A cysteine in a strand of the target lies at the center of this binding site, offering both side chain and backbone to a partner. The target is protein N-terminal glutamine amidohydrolase from Cyclobacterium xiamenense, and the partner is a 71-residue minibinder. All structures and outcomes here are computed, and none has been tested by experiment.

Target sequence: MGKETFKYVANYCEENIWQLCRHPVLAETDKRVVIVSNQAGNCSFWQQQSMPDSGPVCWDYHVVLLAFVSGEWCVYDFDSKLEFPVGLASYLECTFRPTQTTAANAPFFKVFPGDEFTRTLSSDRSHMKNAVGNWIFQPPAWDAIESDQFPGLHLNEIRDFSPKSPHRVLSLDELKAAFVQA

Starting binder sequence: DELLDRVREFVREVAAERGIKNPEIFQQPYEAKPGQLPSFVFILRSGDREYMLVVIRLKNGSFIPFLERLN

Computed backbone of the complex, before any changes:
């Protein structure tokens, strides 16, 4: 099933993944939402569609879905040149290049159960408004995602990779150990 | 503009540091997506060699380069 069969709005990666988590095709699938960033907000990704050549882009944060499909963990990344989905090991090998990264742009990961994310995420989209209150980028047609569950996942907290973050942060090696096993 | 001038100066510095002699420098059209850091894409040509150079402006204002030979 190709990317174009799923709800997508440019610039709202967490909302696109929230919609994907709820899609009927994945209803019975074990799912994890992964926030990818680092303390500096400078995370380099290769194989991204927005880069026409072989070079990287640098996200301040990016959101992808892991789903257990056909006996393995696979990644759904709307912005990747790779298959949708693609096996996790292949995704990590193609997307991150430790030999070409430094501490300033190395990837780190927060992993949330898919059901927790869809049930408890709140985003008021305030990060997409400029100082005057105008939209920097047009929001999706669907309503802003709000949850009355407590405790909940607030977008500004889950995308913060500073040491004060209450959420567990995994390194690339730790993510591999958790989901990519020989 | 002033940012682009600084980026072009950085490109020349990277070329010199990497031993790319007398490069012809061609900025490619590119616009980073929302949530991506500002990025600049160049093709460098020196003799029969061709390179792609991606320059990313980090949040602290410094630049990092990603240079790849294309041929």

The binder's loop from K33 to L37 meets the target around that cysteine, C58, while the binder's strands cover the target loop from M51 to P56. Substitutions are always in the binder. Each design is built from and compared with the reference, the best design so far, which is initially the starting sequence.

## Design 1: positions 37 and 52

With L to P at position 37 and M to F at position 52, the design scores far below the reference. No reliable complex is predicted. Binder L37 had rested against target N42 and C58, forming a backbone hydrogen bond with the latter. Proline lacks an amide hydrogen and restricts the backbone, so it may disrupt this pairing, although the two substitutions are not separated here.

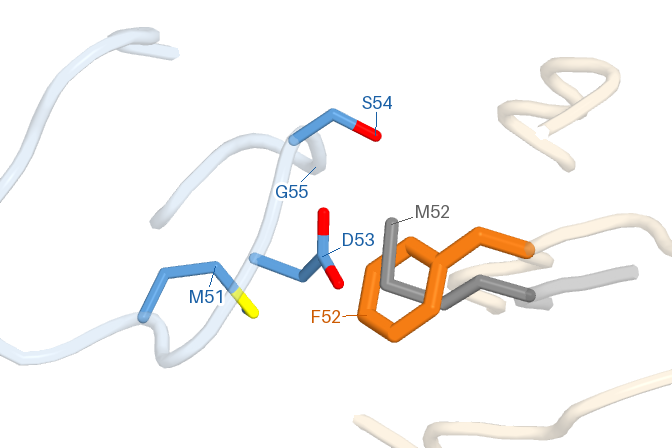
M to F at position 52 near target M51, D53 and S54, with the old side chain gray, the new one orange and target residues blue. Dashes in these pictures mark polar contacts in a single prediction; a bond that most other predictions lack is treated as absent in the text.

## Design 2: positions 58 and 68

Combining L to A at position 58 with E to Y at position 68 is computed to be strongly unfavorable. The binder finds no dependable placement. Its L58 had leaned on target N42, and its E68 had hydrogen bonded to target S54. Alanine may be too short for the first role, or tyrosine too bulky for the second.

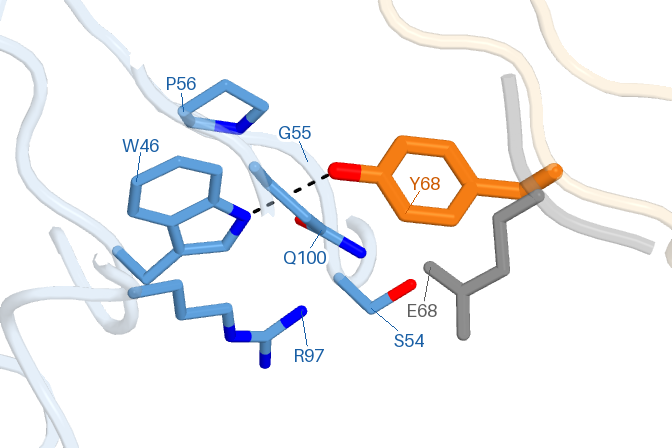
E to Y at position 68, with target S54, R97 and Q100.

## Design 3: position 36

After Q to E at position 36, predicted affinity falls sharply. Glutamate keeps the hydrogen bond to target S50 and the packing against V57 and W59, but loses contact with C58. Binder Y30 gains a hydrogen bond to target S50, while binder K33 loses one to target Y8. Since the side chain hardly changes shape, the likely cost is placing a negative charge against a partly nonpolar surface.

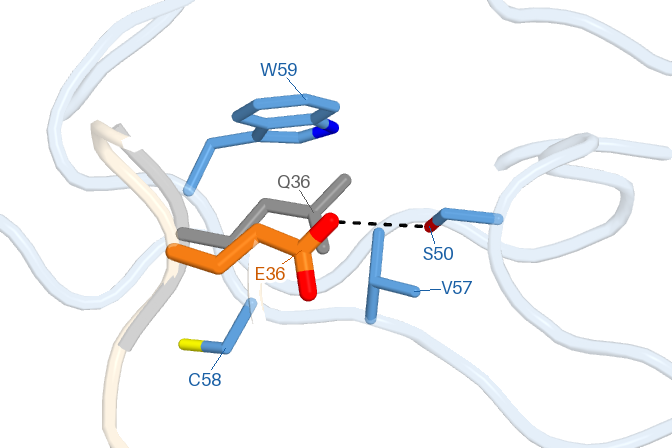
Q to E at position 36, with target S50, V57, C58 and W59.

## Design 4: position 37

L to E at position 37 is predicted to impair binding severely. The model cannot settle on a complex, so there are no new contacts to compare with those of leucine at target N42 and C58. Repulsion from the nearby target D60 is a plausible cause.

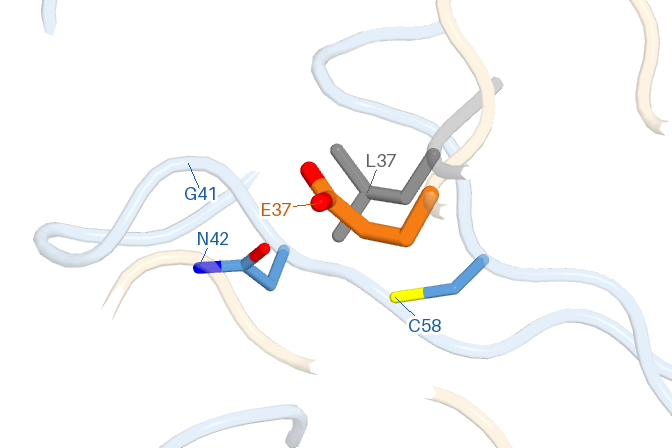
L to E at position 37, with target G41, N42 and C58.

## Design 5: position 52

On its own, M to F at position 52 scores above the reference. Methionine touched target D53 and S54, whereas phenylalanine touches M51, D53 and G55. The flat ring probably fits this loop better, reaching a nonpolar side chain and the backbone exposed at a glycine. The result also points to proline as the difficulty in design 1. This design becomes the reference.

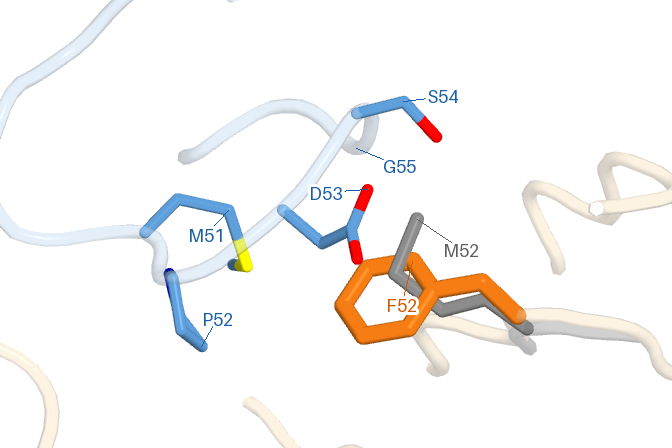
M to F at position 52, beside the target loop from M51 to G55.

## Design 6: positions 1 and 62

D to S at position 1 and S to E at position 62 are together computed to be favorable. Neither position makes lasting contact with the target, before or after. Binder K59 gains a backbone hydrogen bond to target N42, which suggests an indirect effect that cannot be assigned to either substitution. Both are carried forward.

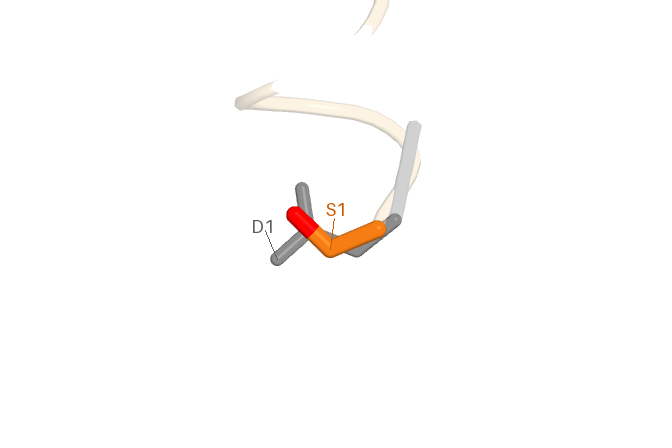
D to S at position 1, with no target residue close enough to be drawn.

## Design 7: positions 58, 64 and 68

With L to P at position 58, I to V at position 64 and E to A at position 68, the design is far inferior by the score. The three new side chains only graze target N42, N105 and S54, respectively. Binder E68 had supplied a hydrogen bond to target S54 and a salt bridge to R97, and alanine can make neither. Binder K59 also loses its contacts with target G41 and N42. Any of these losses may contribute.

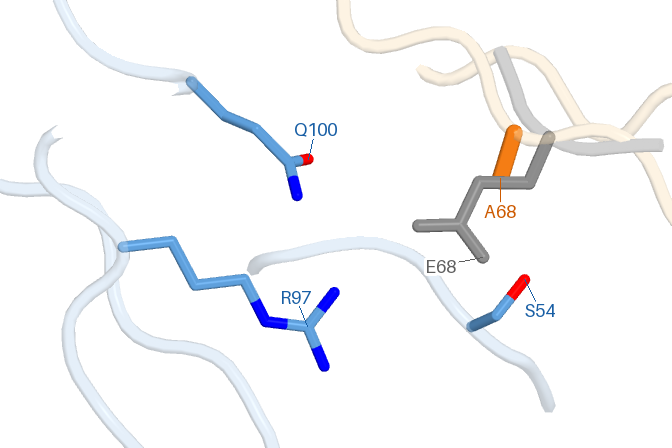
E to A at position 68, with target S54, R97 and Q100.

## Design 8: positions 34, 56 and 58

P to Q at position 34, I to K at position 56 and L to A at position 58 bring a steep fall in predicted affinity. No trustworthy complex emerges. The original residues lay against target N11 and F137, C58, and N42, respectively. Making two of them polar and shortening the third probably removes too much nonpolar contact.

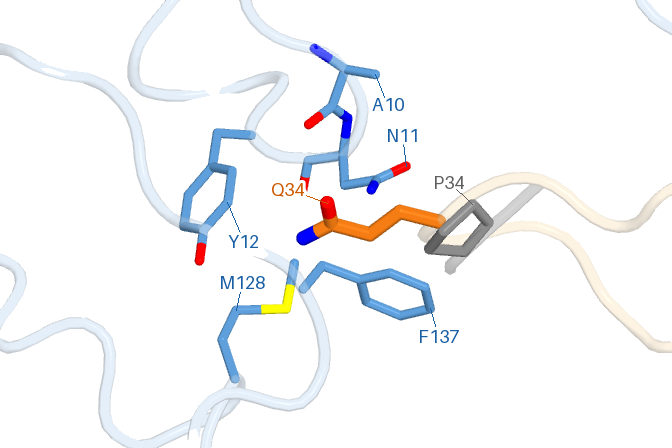
P to Q at position 34 near target N11 and F137, with the variant laid onto the earlier design's pose.

## Design 9: position 52

F to Y at position 52 leaves the score essentially level. Both rings lie against target M51 and D53, and the added hydroxyl appears to be tolerated without finding a partner. The reference keeps phenylalanine.

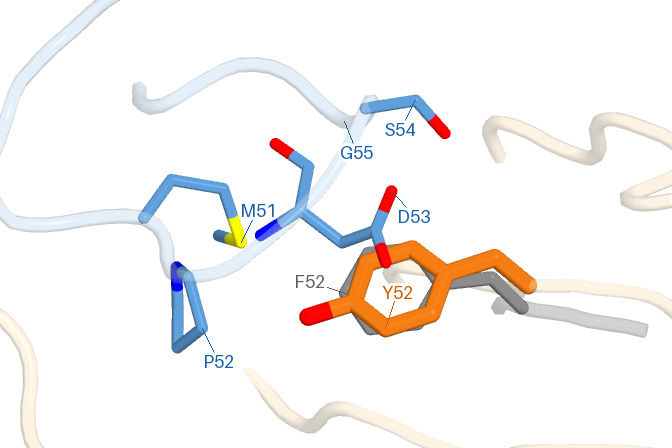
F to Y at position 52, with target M51, D53 and G55.

## Design 10: positions 36 and 64

Q to L at position 36, paired with I to M at position 64, scores well below the reference. Methionine still touches target N105. Leucine still packs against target V57 and W59 but cannot hydrogen bond to S50, and the neighboring binder G35 loses its backbone bond with target D60. The visible damage thus centers on the loop, though position 64 may share responsibility.

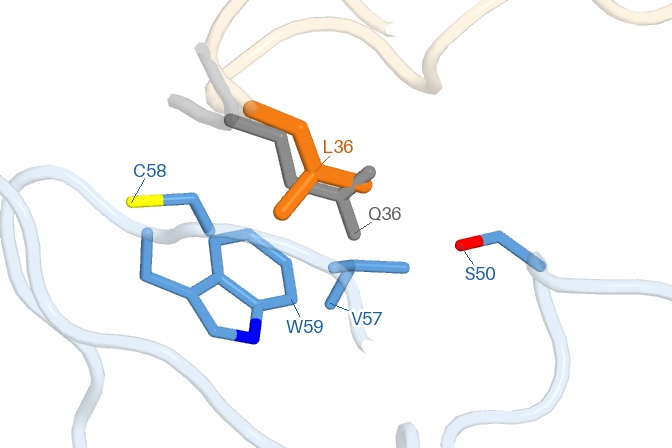
Q to L at position 36, with target S50, V57 and W59.

## Design 11: positions 36 and 56

Introducing Q to R at position 36 and I to V at position 56 is predicted to impair binding greatly. The binder's placement becomes uncertain. Arginine may crowd the space glutamine occupied beside target V57 and W59, while the shorter valine may give less cover to target C58.

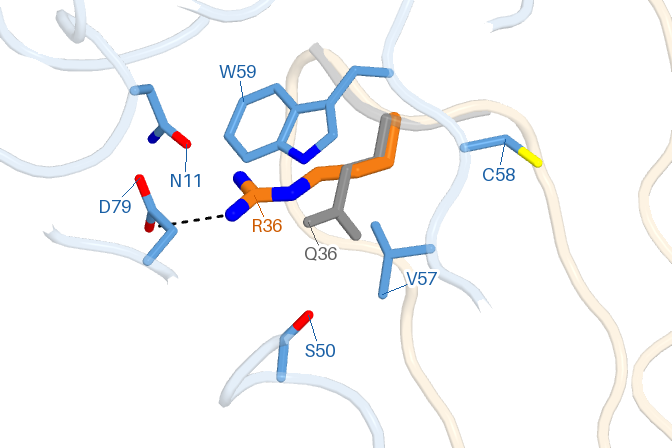
Q to R at position 36, with target S50, V57, W59 and D79.

## Design 12: position 37

L to Q at position 37 is computed to be about neutral. Glutamine preserves leucine's contacts and adds a hydrogen bond to the backbone of target G41. Binder K59 gains packing against target N42, while binder Q36 loses its bond to target S50. The reference is unchanged, but this tolerance of an amide suggests that charge was the problem in design 4.

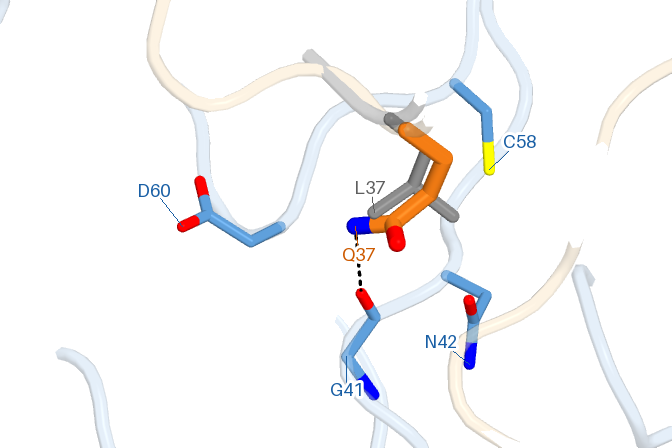
L to Q at position 37, with target G41, N42 and C58.

## Design 13: positions 10, 20 and 37

With F to V at position 10, I to V at position 20 and L to R at position 37, predicted affinity rises. Positions 10 and 20 remain outside the interface. Arginine retains the packing and backbone bond with target C58, and adds hydrogen bonds to target N42 and the backbone of G41. Its positive charge may also suit nearby target D60. It is the likeliest contributor, but is not tested alone. All three substitutions enter the reference.

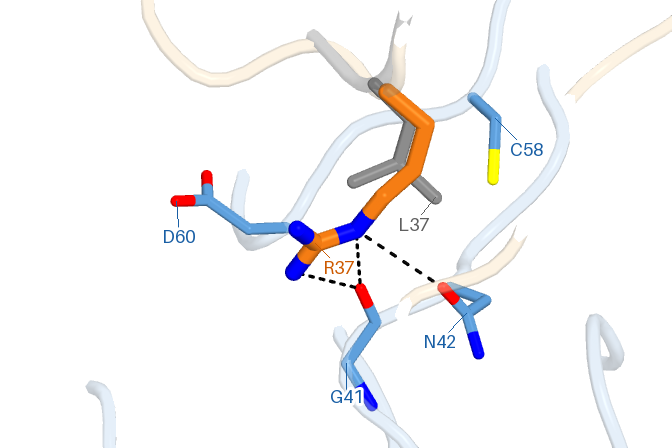
L to R at position 37, with target G41, N42, C58 and D60.

## Design 14: positions 34, 58 and 68

The combination of P to M at position 34, L to Q at position 58 and E to S at position 68 is computed to be highly unfavorable. No convincing complex is found. Losing proline may loosen the loop beside target F137, glutamine alters the surface facing target N42, and serine cannot form a salt bridge with target R97. These possible causes cannot be separated.

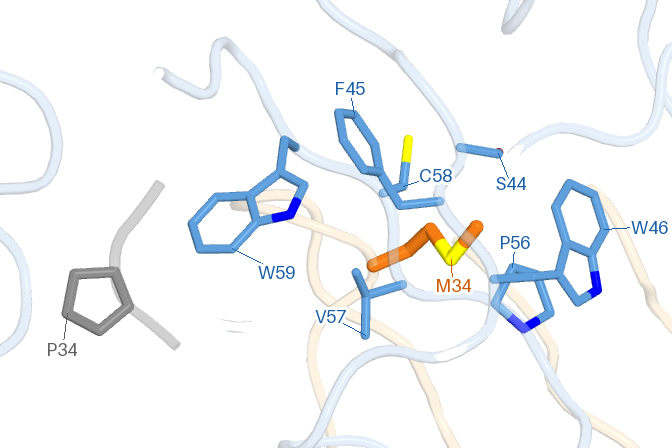
P to M at position 34 near target W46, V57 and C58, with the variant laid onto the earlier design's pose.

## Design 15: positions 5, 37 and 52

D to E at position 5, R to L at position 37 and F to Q at position 52 leave predicted affinity about the same. Position 5 has no stable target contact. Leucine gives up arginine's side-chain hydrogen bonds but keeps the backbone bond with target C58. Glutamine leaves target M51, stays against D53 and hydrogen bonds to the backbone of G55. Gains and losses may offset each other, and the reference stands.

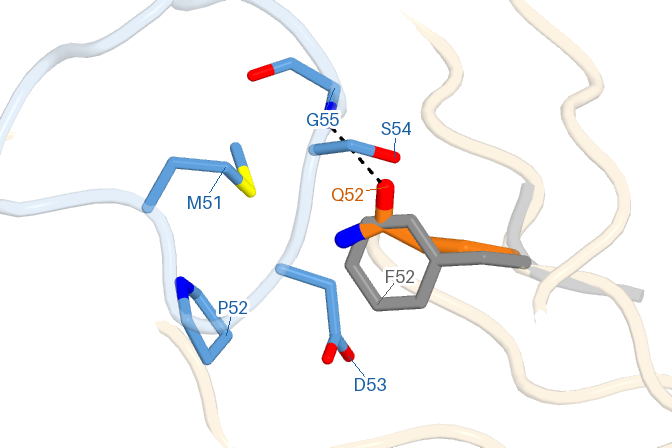
F to Q at position 52, with target M51, D53 and G55.

## Design 16: positions 33, 58 and 66

A design carrying K to R at position 33, L to I at position 58 and F to L at position 66 scores far below the reference. The binder docks differently. Position 33 loses its salt bridge to target D79 and only brushes other residues. Position 58 leaves target N42, and position 66 leaves target W46 and P56. Although each substitution is conservative, together they apparently spoil the fit.

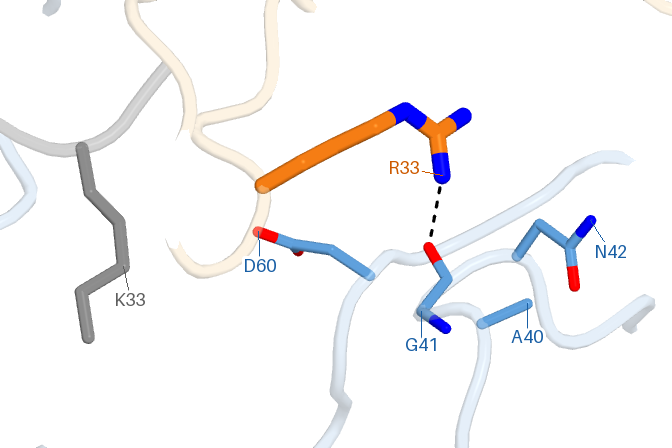
K to R at position 33 near target A40, G41 and D60, with the old binder laid onto the new pose.

## Design 17: positions 56 and 64

I to L at position 56 with I to V at position 64 is inferior by the score. Leucine still meets target C58, but valine no longer holds contact with target N105. Binder F66 gains a contact with target Q100. The shorter reach at position 64 may explain the decline, as may the altered branching at position 56.

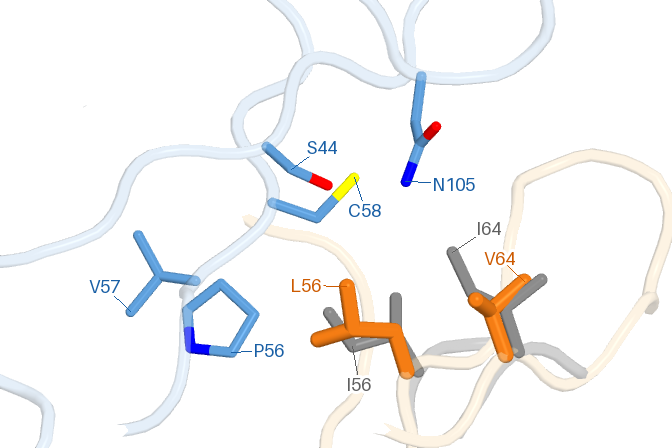
I to L at position 56 and I to V at position 64, with target C58 and N105.

## What the target asks of a binder

Design 13 is the best overall. It carries the substitutions from designs 5, 6 and 13, scores far above the starting binder and has a confidently predicted interface.

Final binder sequence: SELLDRVREVVREVAAERGVKNPEIFQQPYEAKPGQRPSFVFILRSGDREYFLVVIRLKNGEFIPFLERLN

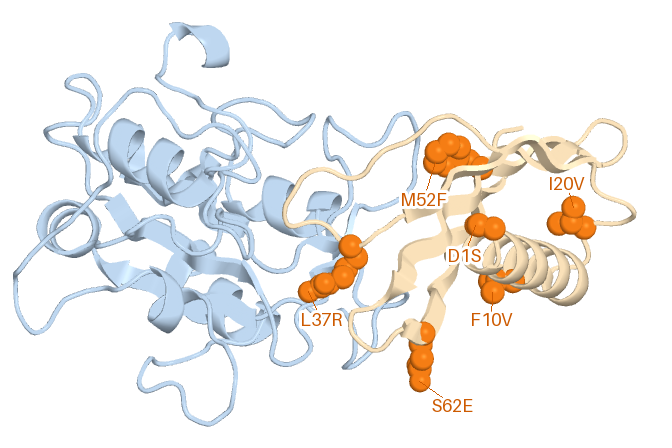
The final complex, with the target pale blue, the binder pale orange and side chains that differ from the start as orange spheres.

The predictions favor a loop whose backbone pairs with target D60 and C58, through binder positions 35 and 37. Position 36 does best with neutral glutamine against target V57 and W59. Position 37 accepts leucine, glutamine or arginine. Position 52 favors an aromatic ring over methionine, and glutamine also appears workable there.

Around this center, the favored designs keep binder K33 and E68 for salt bridges with target D79 and R97, and binder P34 against target F137. They also keep the large nonpolar I56, L58, I64 and F66 against target C58, N42, N105 and W46, respectively. These positions change only in combination, so their individual importance is less certain.

The predictions argue most directly against glutamate at position 36 or 37. They also discourage proline at position 37 and combinations that shorten or reshape the side chains on the binder's contacting strands.